The target was a bacterial nitrogen regulatory protein of the P-II family.

Target sequence: MKRKLLTVITEQALERQLVQCIKAAGAHGYTITEARGEGQRGVRNADFDQGANIRVEVVCEANVAQQISEELHRRYFRDFAMVLYLSDVEVLRPEKF

Starting antibody Fv (heavy chain H: and light chain L:, each numbered sequentially; target residues carry no prefix): VH: QVQLQESGAEVMKPGASVKISCKATGYDVLDSDMEWVKQRPGHGLEWIGEIRFFIRKTYYNEKFKGKATFTADTSSNTAYMQLSSLTSEDSAVYYCARYLLPIDYWGQGTTLTVSS VL: DIELTQSPATLSVTPGDSVSLSCRASQSVKISLHWYQQKSHESPRLLIKYASQLESGIPSRFSGSGSGTDFTLSINSVETEDFGMYFCQQNYGSVFTFGGGTKLEIK

All structures and binding effects described here were computed predictions, not experimental measurements.

## Trial 1: H:59, L:32 and L:50

The first substitutions were H:Y59H, L:S32N and L:Y50H. H:Tyr59 in CDR-H2 had rested against Arg78 and hydrogen-bonded to Asp79. L:Ser32 had bonded to Glu70, while L:Tyr50 had lain against Gln67 and Glu71, bonding to the latter.

Predicted binding was judged about equivalent, so the starting design remained the parent sequence. H:His59 made no lasting contact, L:Asn32 only grazed Glu70, and L:His50 bonded to Gln67 instead. New contacts, including a salt bridge from L:Lys30 to Glu70, may have offset the losses.

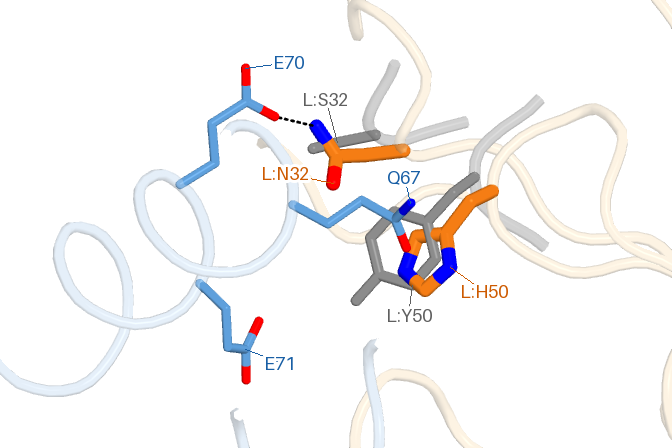
L:Y50H and L:S32N near Gln67, Glu70 and Glu71, with old side chains gray, new ones orange and target residues blue. Only one of the repeated predictions is pictured each time, with dashes for its possible hydrogen bonds; some don't hold up in repeat predictions, and the text doesn't count them.

## Trial 2: H:29 and L:53

H:V29I altered a CDR-H1 residue with no persistent target contact. It came with L:Q53T in CDR-L2, where the glutamine had hydrogen-bonded to Gln67.

Predicted binding rose, and this variant became the parent sequence. L:Thr53 kept the bond, H:Ile29 stayed off the target, and H:Leu100 settled against Gln20. Threonine may have made the same bond with less flexibility to lose, although an indirect effect of H:Ile29 was also possible.

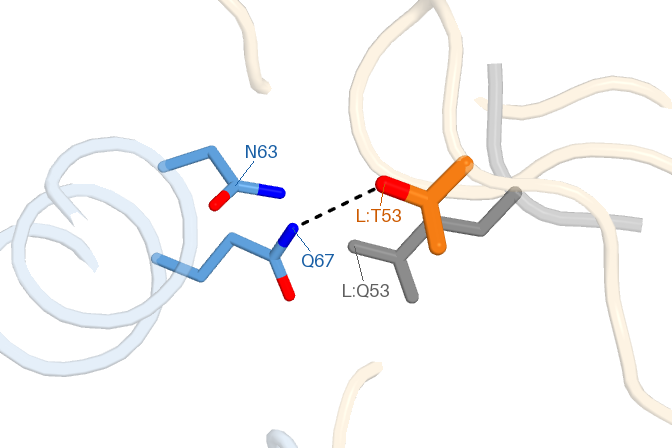
L:Q53T beside target residues Asn63 and Gln67.

## Trial 3: H:99 and L:92

H:Y99G was paired with L:Y92L. H:Tyr99 in CDR-H3 had lain against Glu71, Arg74 and Arg75, hydrogen-bonding to the first two. L:Tyr92 had only brushed Glu70 and Arg74.

The modelled interaction was roughly preserved, and the parent sequence was kept. L:Leu92 remained peripheral. The backbones of H:Gly99 and H:Leu100 bonded to Arg75, and H:Phe54 reached Leu14 and Phe80. These gains may have compensated for the missing ring, which appeared replaceable despite its extensive contacts.

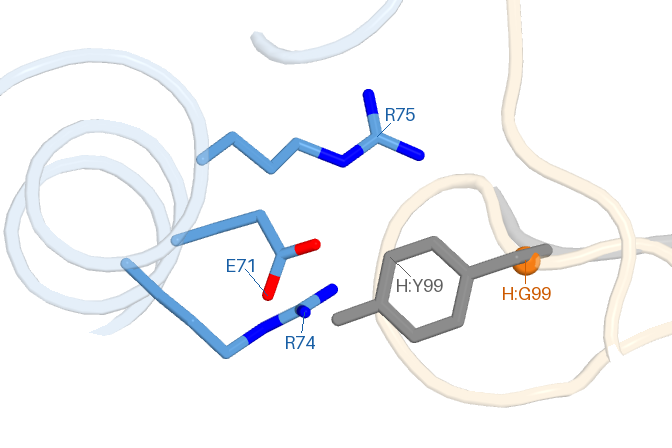
H:Y99G with target residues Glu71, Arg74 and Arg75.

## Trial 4: L:31 and L:91

This trial combined L:I31V and L:N91L. L:Ile31 had leaned on Gln66, while L:Asn91 in CDR-L3 had contacted Arg74 and made a backbone hydrogen bond with it.

Against the parent sequence, predicted binding was worse, and both substitutions were dropped. L:Val31 scarcely reached Gln66, L:Leu91 scarcely reached Arg74, and the bond from L:Thr53 to Gln67 disappeared. Valine may have been too short, or leucine poorly suited to the charged surroundings of Glu71 and Arg74.

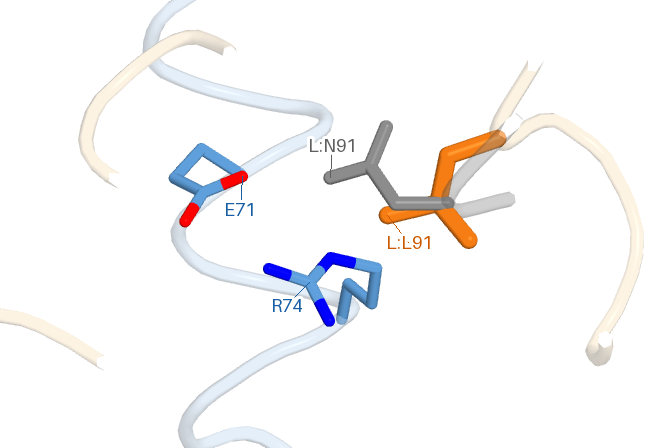
L:N91L near target residues Glu71 and Arg74.

## Trial 5: H:99 and L:31

H:Y99D replaced the tyrosine that had spanned Glu71, Arg74 and Arg75, while L:I31V again shortened the residue beside Gln66.

Predicted binding fell sharply, and the parent sequence stood. The antibody could not be placed reliably, so no new contacts could be read. Since L:Val31 had allowed a defined complex in trial 4, suspicion fell on H:Asp99, whose negative charge could have been repelled by Glu71 despite the nearby arginines.

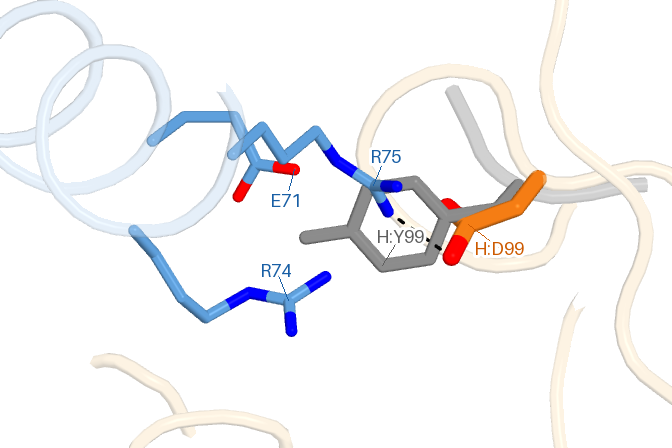
H:Y99D with target residues Glu71, Arg74 and Arg75.

## Trial 6: H:30 and L:53

H:L30F enlarged a CDR-H1 residue whose backbone had hydrogen-bonded to Gln17. L:T53Q restored the original glutamine where threonine had bonded to Gln67.

The modelled interaction was weakened, and neither substitution was kept. L:Gln53 still bonded to Gln67, but H:Phe30 only skimmed Gln17. The ring may have shifted the loop's backbone. The result also fitted a preference for threonine at L:53, without isolating it.

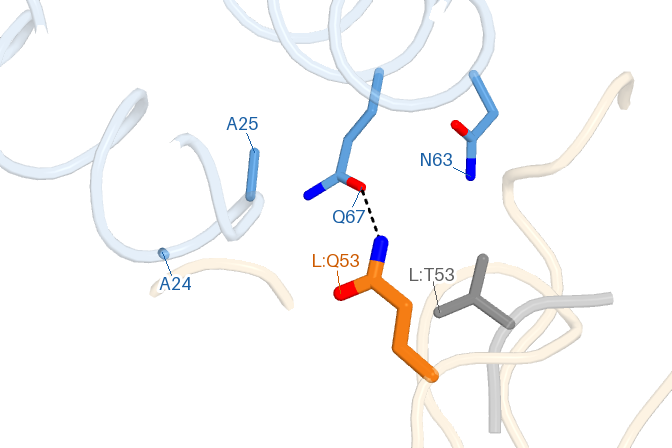
L:T53Q among target residues Ala24, Ala25, Asn63 and Gln67.

## Trial 7: H:99, L:30 and L:93

H:Y99Q again replaced the tyrosine contacting Glu71, Arg74 and Arg75. It came with L:K30M and L:G93T, whose old residues had lightly touched Glu70 and Arg74, respectively.

Predicted binding was judged better, and all three substitutions entered the parent sequence. The new residues made only faint contacts, and H:Leu101 lost touch with Cys21. However, the backbones of L:Ile31 and L:Ser32 now bonded to Glu70, and L:Thr53 added a bond to Asn63. The gain may have come from the light chain seating better against this helix, though no single substitution could be credited.

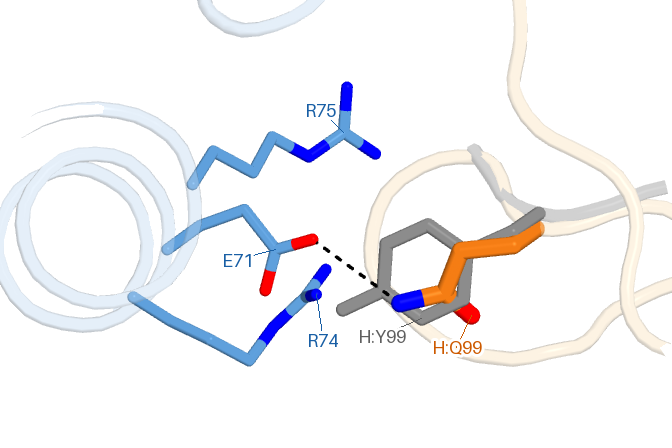
H:Y99Q beside target residues Glu71, Arg74 and Arg75.

## Trial 8: H:28, H:59 and L:53

H:D28A, H:Y59T and L:T53L each changed a polar contact. H:Asp28 had formed a salt bridge with Arg16, H:Tyr59 had met Arg78 and bonded to Asp79, and L:Thr53 had bonded to Asn63 and Gln67.

Predicted binding dropped, leaving the parent sequence unchanged. H:Ala28 and H:Thr59 lost hold of the target. L:Leu53 lay against its two amide neighbours but had no side-chain group to bond with them, and the backbone bonds to Glu70 vanished. These losses probably outweighed a new salt bridge from H:Arg52 to Asp79.

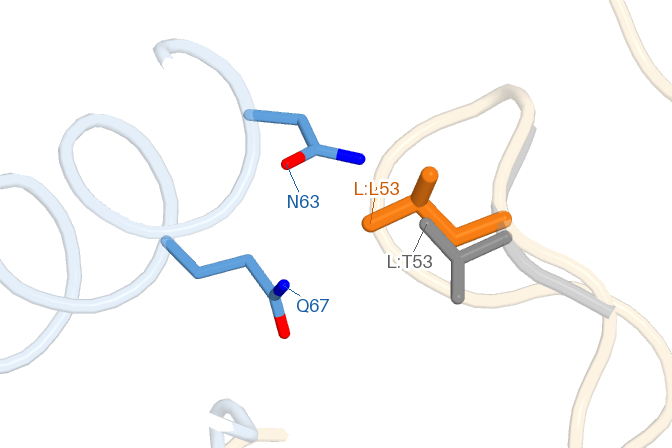
L:T53L next to target residues Asn63 and Gln67.

## Trial 9: H:33 and L:91

H:D33N neutralized a CDR-H1 aspartate that had formed a salt bridge with Arg75. L:N91Q lengthened a residue that had hydrogen-bonded to Glu71 and made a backbone bond with Arg74.

The modelled interaction was strengthened, and both substitutions were carried forward. H:Asn33 only brushed Arg74 and Arg75. L:Gln91 kept the bond to Glu71 while L:Tyr50 lost its own, and H:Gln99 gained a bond to Arg74. The contacts did not clearly explain the gain. Neutral amides may have suited this mixed-charge patch, since burying a charge can cost as much as its salt bridge returns.

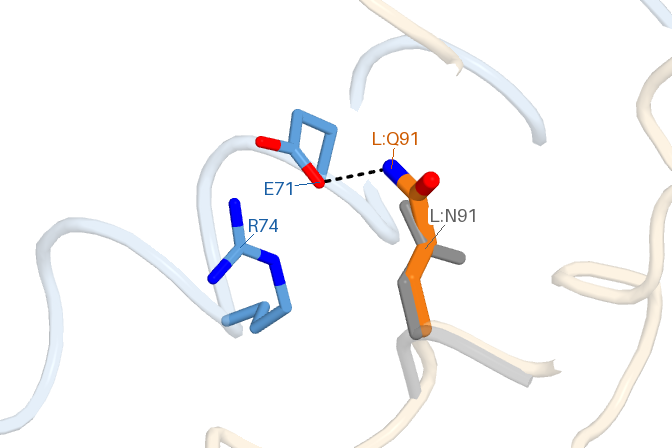
L:N91Q with target residues Glu71 and Arg74.

## Trial 10: H:55 and L:94

H:I55M changed the CDR-H2 residue resting on Phe80, and L:S94N changed one that had just reached Arg74.

Predicted binding was judged about equal to that of the parent sequence, which was retained. H:Met55 spread across Tyr76, Asp79 and Phe80, and L:Asn94 hydrogen-bonded to Arg74. Ordering a flexible methionine and displacing water from polar groups may have cancelled the value of these extra contacts.

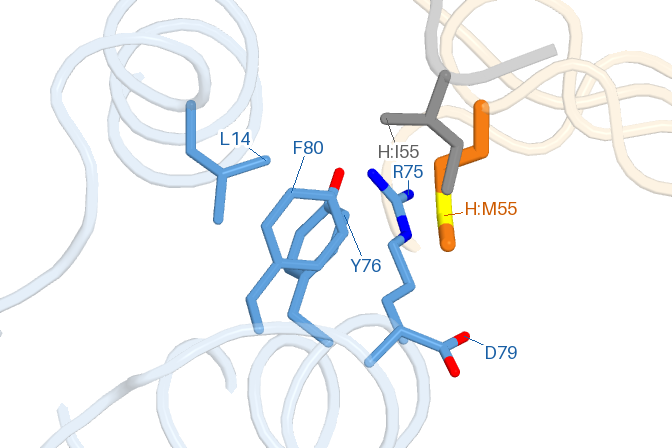
H:I55M among target residues Leu14, Arg75, Tyr76, Asp79 and Phe80.

## Trial 11: H:32 and L:94

L:S94N, at the fringe of Arg74, was next combined with H:S32G. H:Ser32 had made only a glancing contact with Gln17.

Predicted binding stayed about level, and the parent sequence was again kept. H:Gly32 had no lasting contact, while L:Asn94 once more bonded to Arg74. That bond had now appeared with different partners and no net benefit, suggesting that it was worth little.

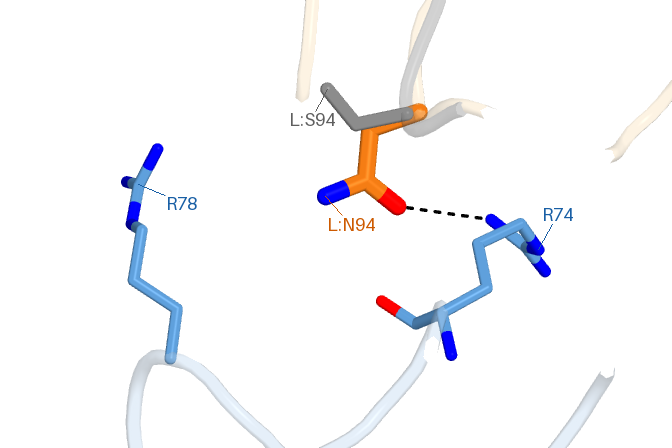
L:S94N near target residues Arg74 and Arg78.

## Trial 12: H:31 and L:94

H:D31Y replaced an aspartate that had formed a salt bridge with Arg16 and lain against Gln20. L:S94H replaced the serine bordering Arg74.

The modelled interaction was greatly weakened, and the variant was set aside. H:Tyr31 still touched and hydrogen-bonded to Arg16, but the charge pairing was gone, as was the neighbouring salt bridge from H:Asp28. L:His94 rested against Arg78. Stripping Arg16 of its acidic partners was the likeliest cause, although the histidine could have contributed.

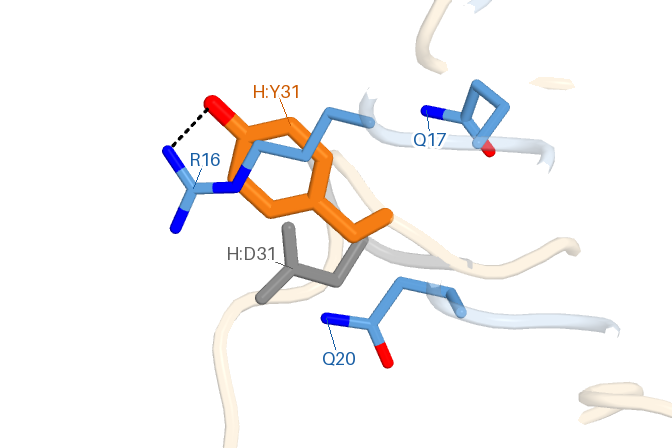
H:D31Y with target residues Arg16, Gln17 and Gln20.

## Trial 13: H:52, L:30 and L:31

The substitutions were H:R52Q, L:M30Y and L:I31T. H:Arg52 had lain along Arg75 and bonded to its backbone, close to the like charge of Arg74. L:Met30 had touched Glu70, and L:Ile31 had covered Gln66 and Gln67 while its backbone bonded to Glu70.

Predicted binding was judged worse than that of the parent sequence, which stayed in place. H:Gln52 touched Arg75 without the bond, L:Tyr30 only grazed Glu70, and L:Thr31 disengaged. L:Ser32 lost its backbone bond to Glu70, and L:Thr53 its bonds to Asn63 and Gln67. Any relief of charge repulsion was apparently outweighed by these losses.

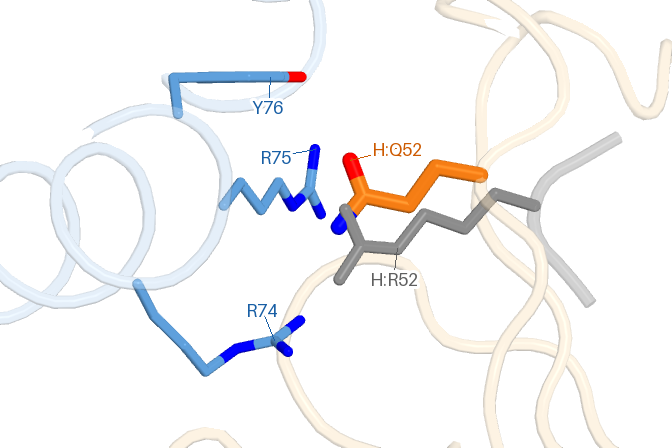
H:R52Q beside target residues Arg74, Arg75 and Tyr76.

## Trial 14: H:99 and L:96

H:Q99S shortened the glutamine bonding to Glu71 and Arg74. L:F96Q removed a CDR-L3 ring that had rested against Arg74.

Predicted binding dropped steeply, and neither substitution was retained. H:Ser99 made a backbone bond with Arg75 instead, L:Gln96 hardly reached Arg74, and L:Gln91 shifted from Glu71 to Arg74. Aromatic faces pair well with arginine, and glycine had been tolerated at H:99 in an earlier background, so losing the ring may have mattered more. The pairing left this uncertain.

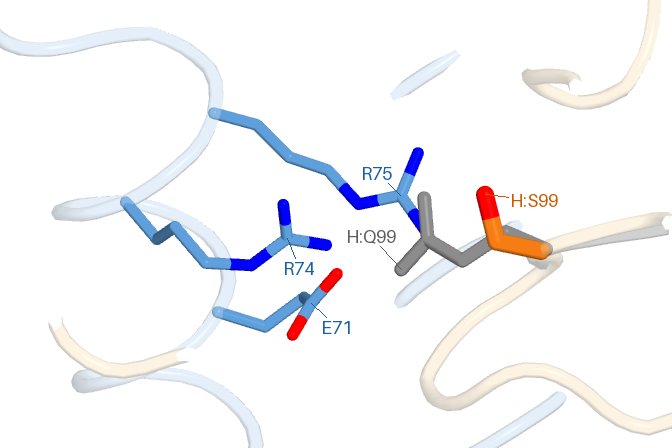
H:Q99S with target residues Glu71, Arg74 and Arg75.

## Trial 15: H:52 and H:101

H:R52Y replaced the arginine bonded to the Arg75 backbone. H:L101W enlarged a CDR-H3 leucine nestled among Cys21, Ala24, Ala25 and Glu71.

The modelled interaction was much weaker, so the parent sequence was kept. H:Tyr52 bonded to Arg75 and touched Tyr76. H:Trp101 met Gln20 and Cys21 and bonded to Glu71, but left both alanines. H:Leu30 and H:Phe54 lost Gln17, and H:Gln99 lost its bond to Glu71. Tryptophan may have been too large for this hydrophobic patch, although either ring could have displaced the heavy chain.

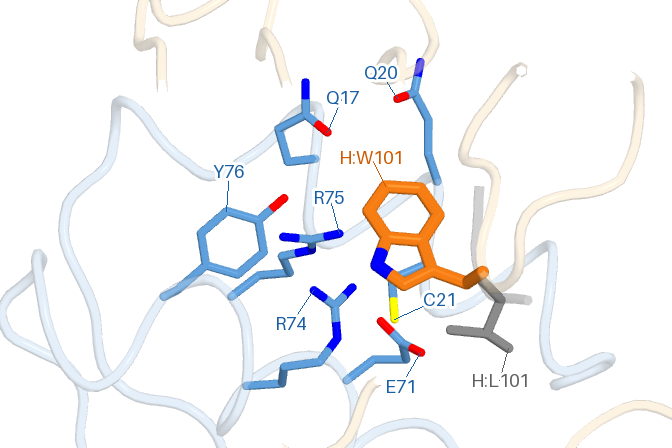
H:L101W among target residues Gln17, Gln20, Cys21, Glu71, Arg74, Arg75 and Tyr76.

## Trial 16: H:100 and L:32

H:L100H was paired with L:S32W. H:Leu100 had lain against Gln20 and Ala24, with a backbone bond to Arg75. L:Ser32 had bonded to Glu70 through both side chain and backbone.

Predicted binding was judged far worse, and the parent sequence was unchanged. No dependable arrangement of the complex emerged, so contacts could not explain the result. Tryptophan might have crowded Glu70, or the more polar histidine might have fitted poorly against Ala24.

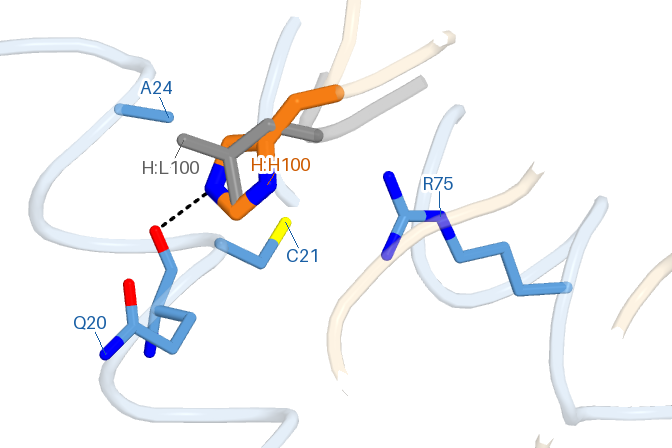
H:L100H with target residues Gln20, Cys21, Ala24 and Arg75.

## The resulting design

The best design was the variant from trial 9, predicted to bind far better than the start, with a confidently modelled interface. It carried H:V29I, H:D33N, H:Y99Q, L:K30M, L:Q53T, L:N91Q and L:G93T.

Final sequence: VH: QVQLQESGAEVMKPGASVKISCKATGYDILDSNMEWVKQRPGHGLEWIGEIRFFIRKTYYNEKFKGKATFTADTSSNTAYMQLSSLTSEDSAVYYCARQLLPIDYWGQGTTLTVSS VL: DIELTQSPATLSVTPGDSVSLSCRASQSVMISLHWYQQKSHESPRLLIKYASTLESGIPSRFSGSGSGTDFTLSINSVETEDFGMYFCQQQYTSVFTFGGGTKLEIK

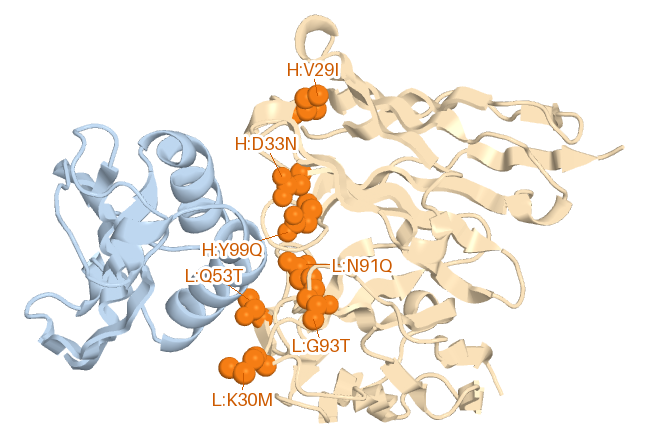
The whole final complex, with the target pale blue, the binder pale orange and side chains that differ from the start as orange spheres.

## What the target wanted

Because substitutions were tested in groups, these preferences remained inferences. The predictions favored acidic residues at H:28 and H:31 facing Arg16, and leucines at H:100 and H:101 over the patch around Ala24. Near Glu71 and Arg74 they favored neutral glutamines at H:99 and L:91, with the ring of L:Phe96 against Arg74. Along the same helix they favored L:Ile31 against Gln66 and Gln67, a small L:Ser32 bonding to Glu70, and L:Thr53 bonding to Asn63 and Gln67.

H:Arg52 was worth keeping for its bond to the Arg75 backbone. The salt bridges from H:Glu50 to Arg74 and H:Lys57 to Asp79 persisted in the final design but were never tested directly.

The predictions argued against aspartate at H:99, leucine at the polar sites L:53 and L:91, and bulky rings at H:31, H:100, H:101 or L:32. Extra contacts from H:55 and L:94 brought no predicted gain. Overall, the predictions favored modest side chains that preserved the hydrogen bonds around them.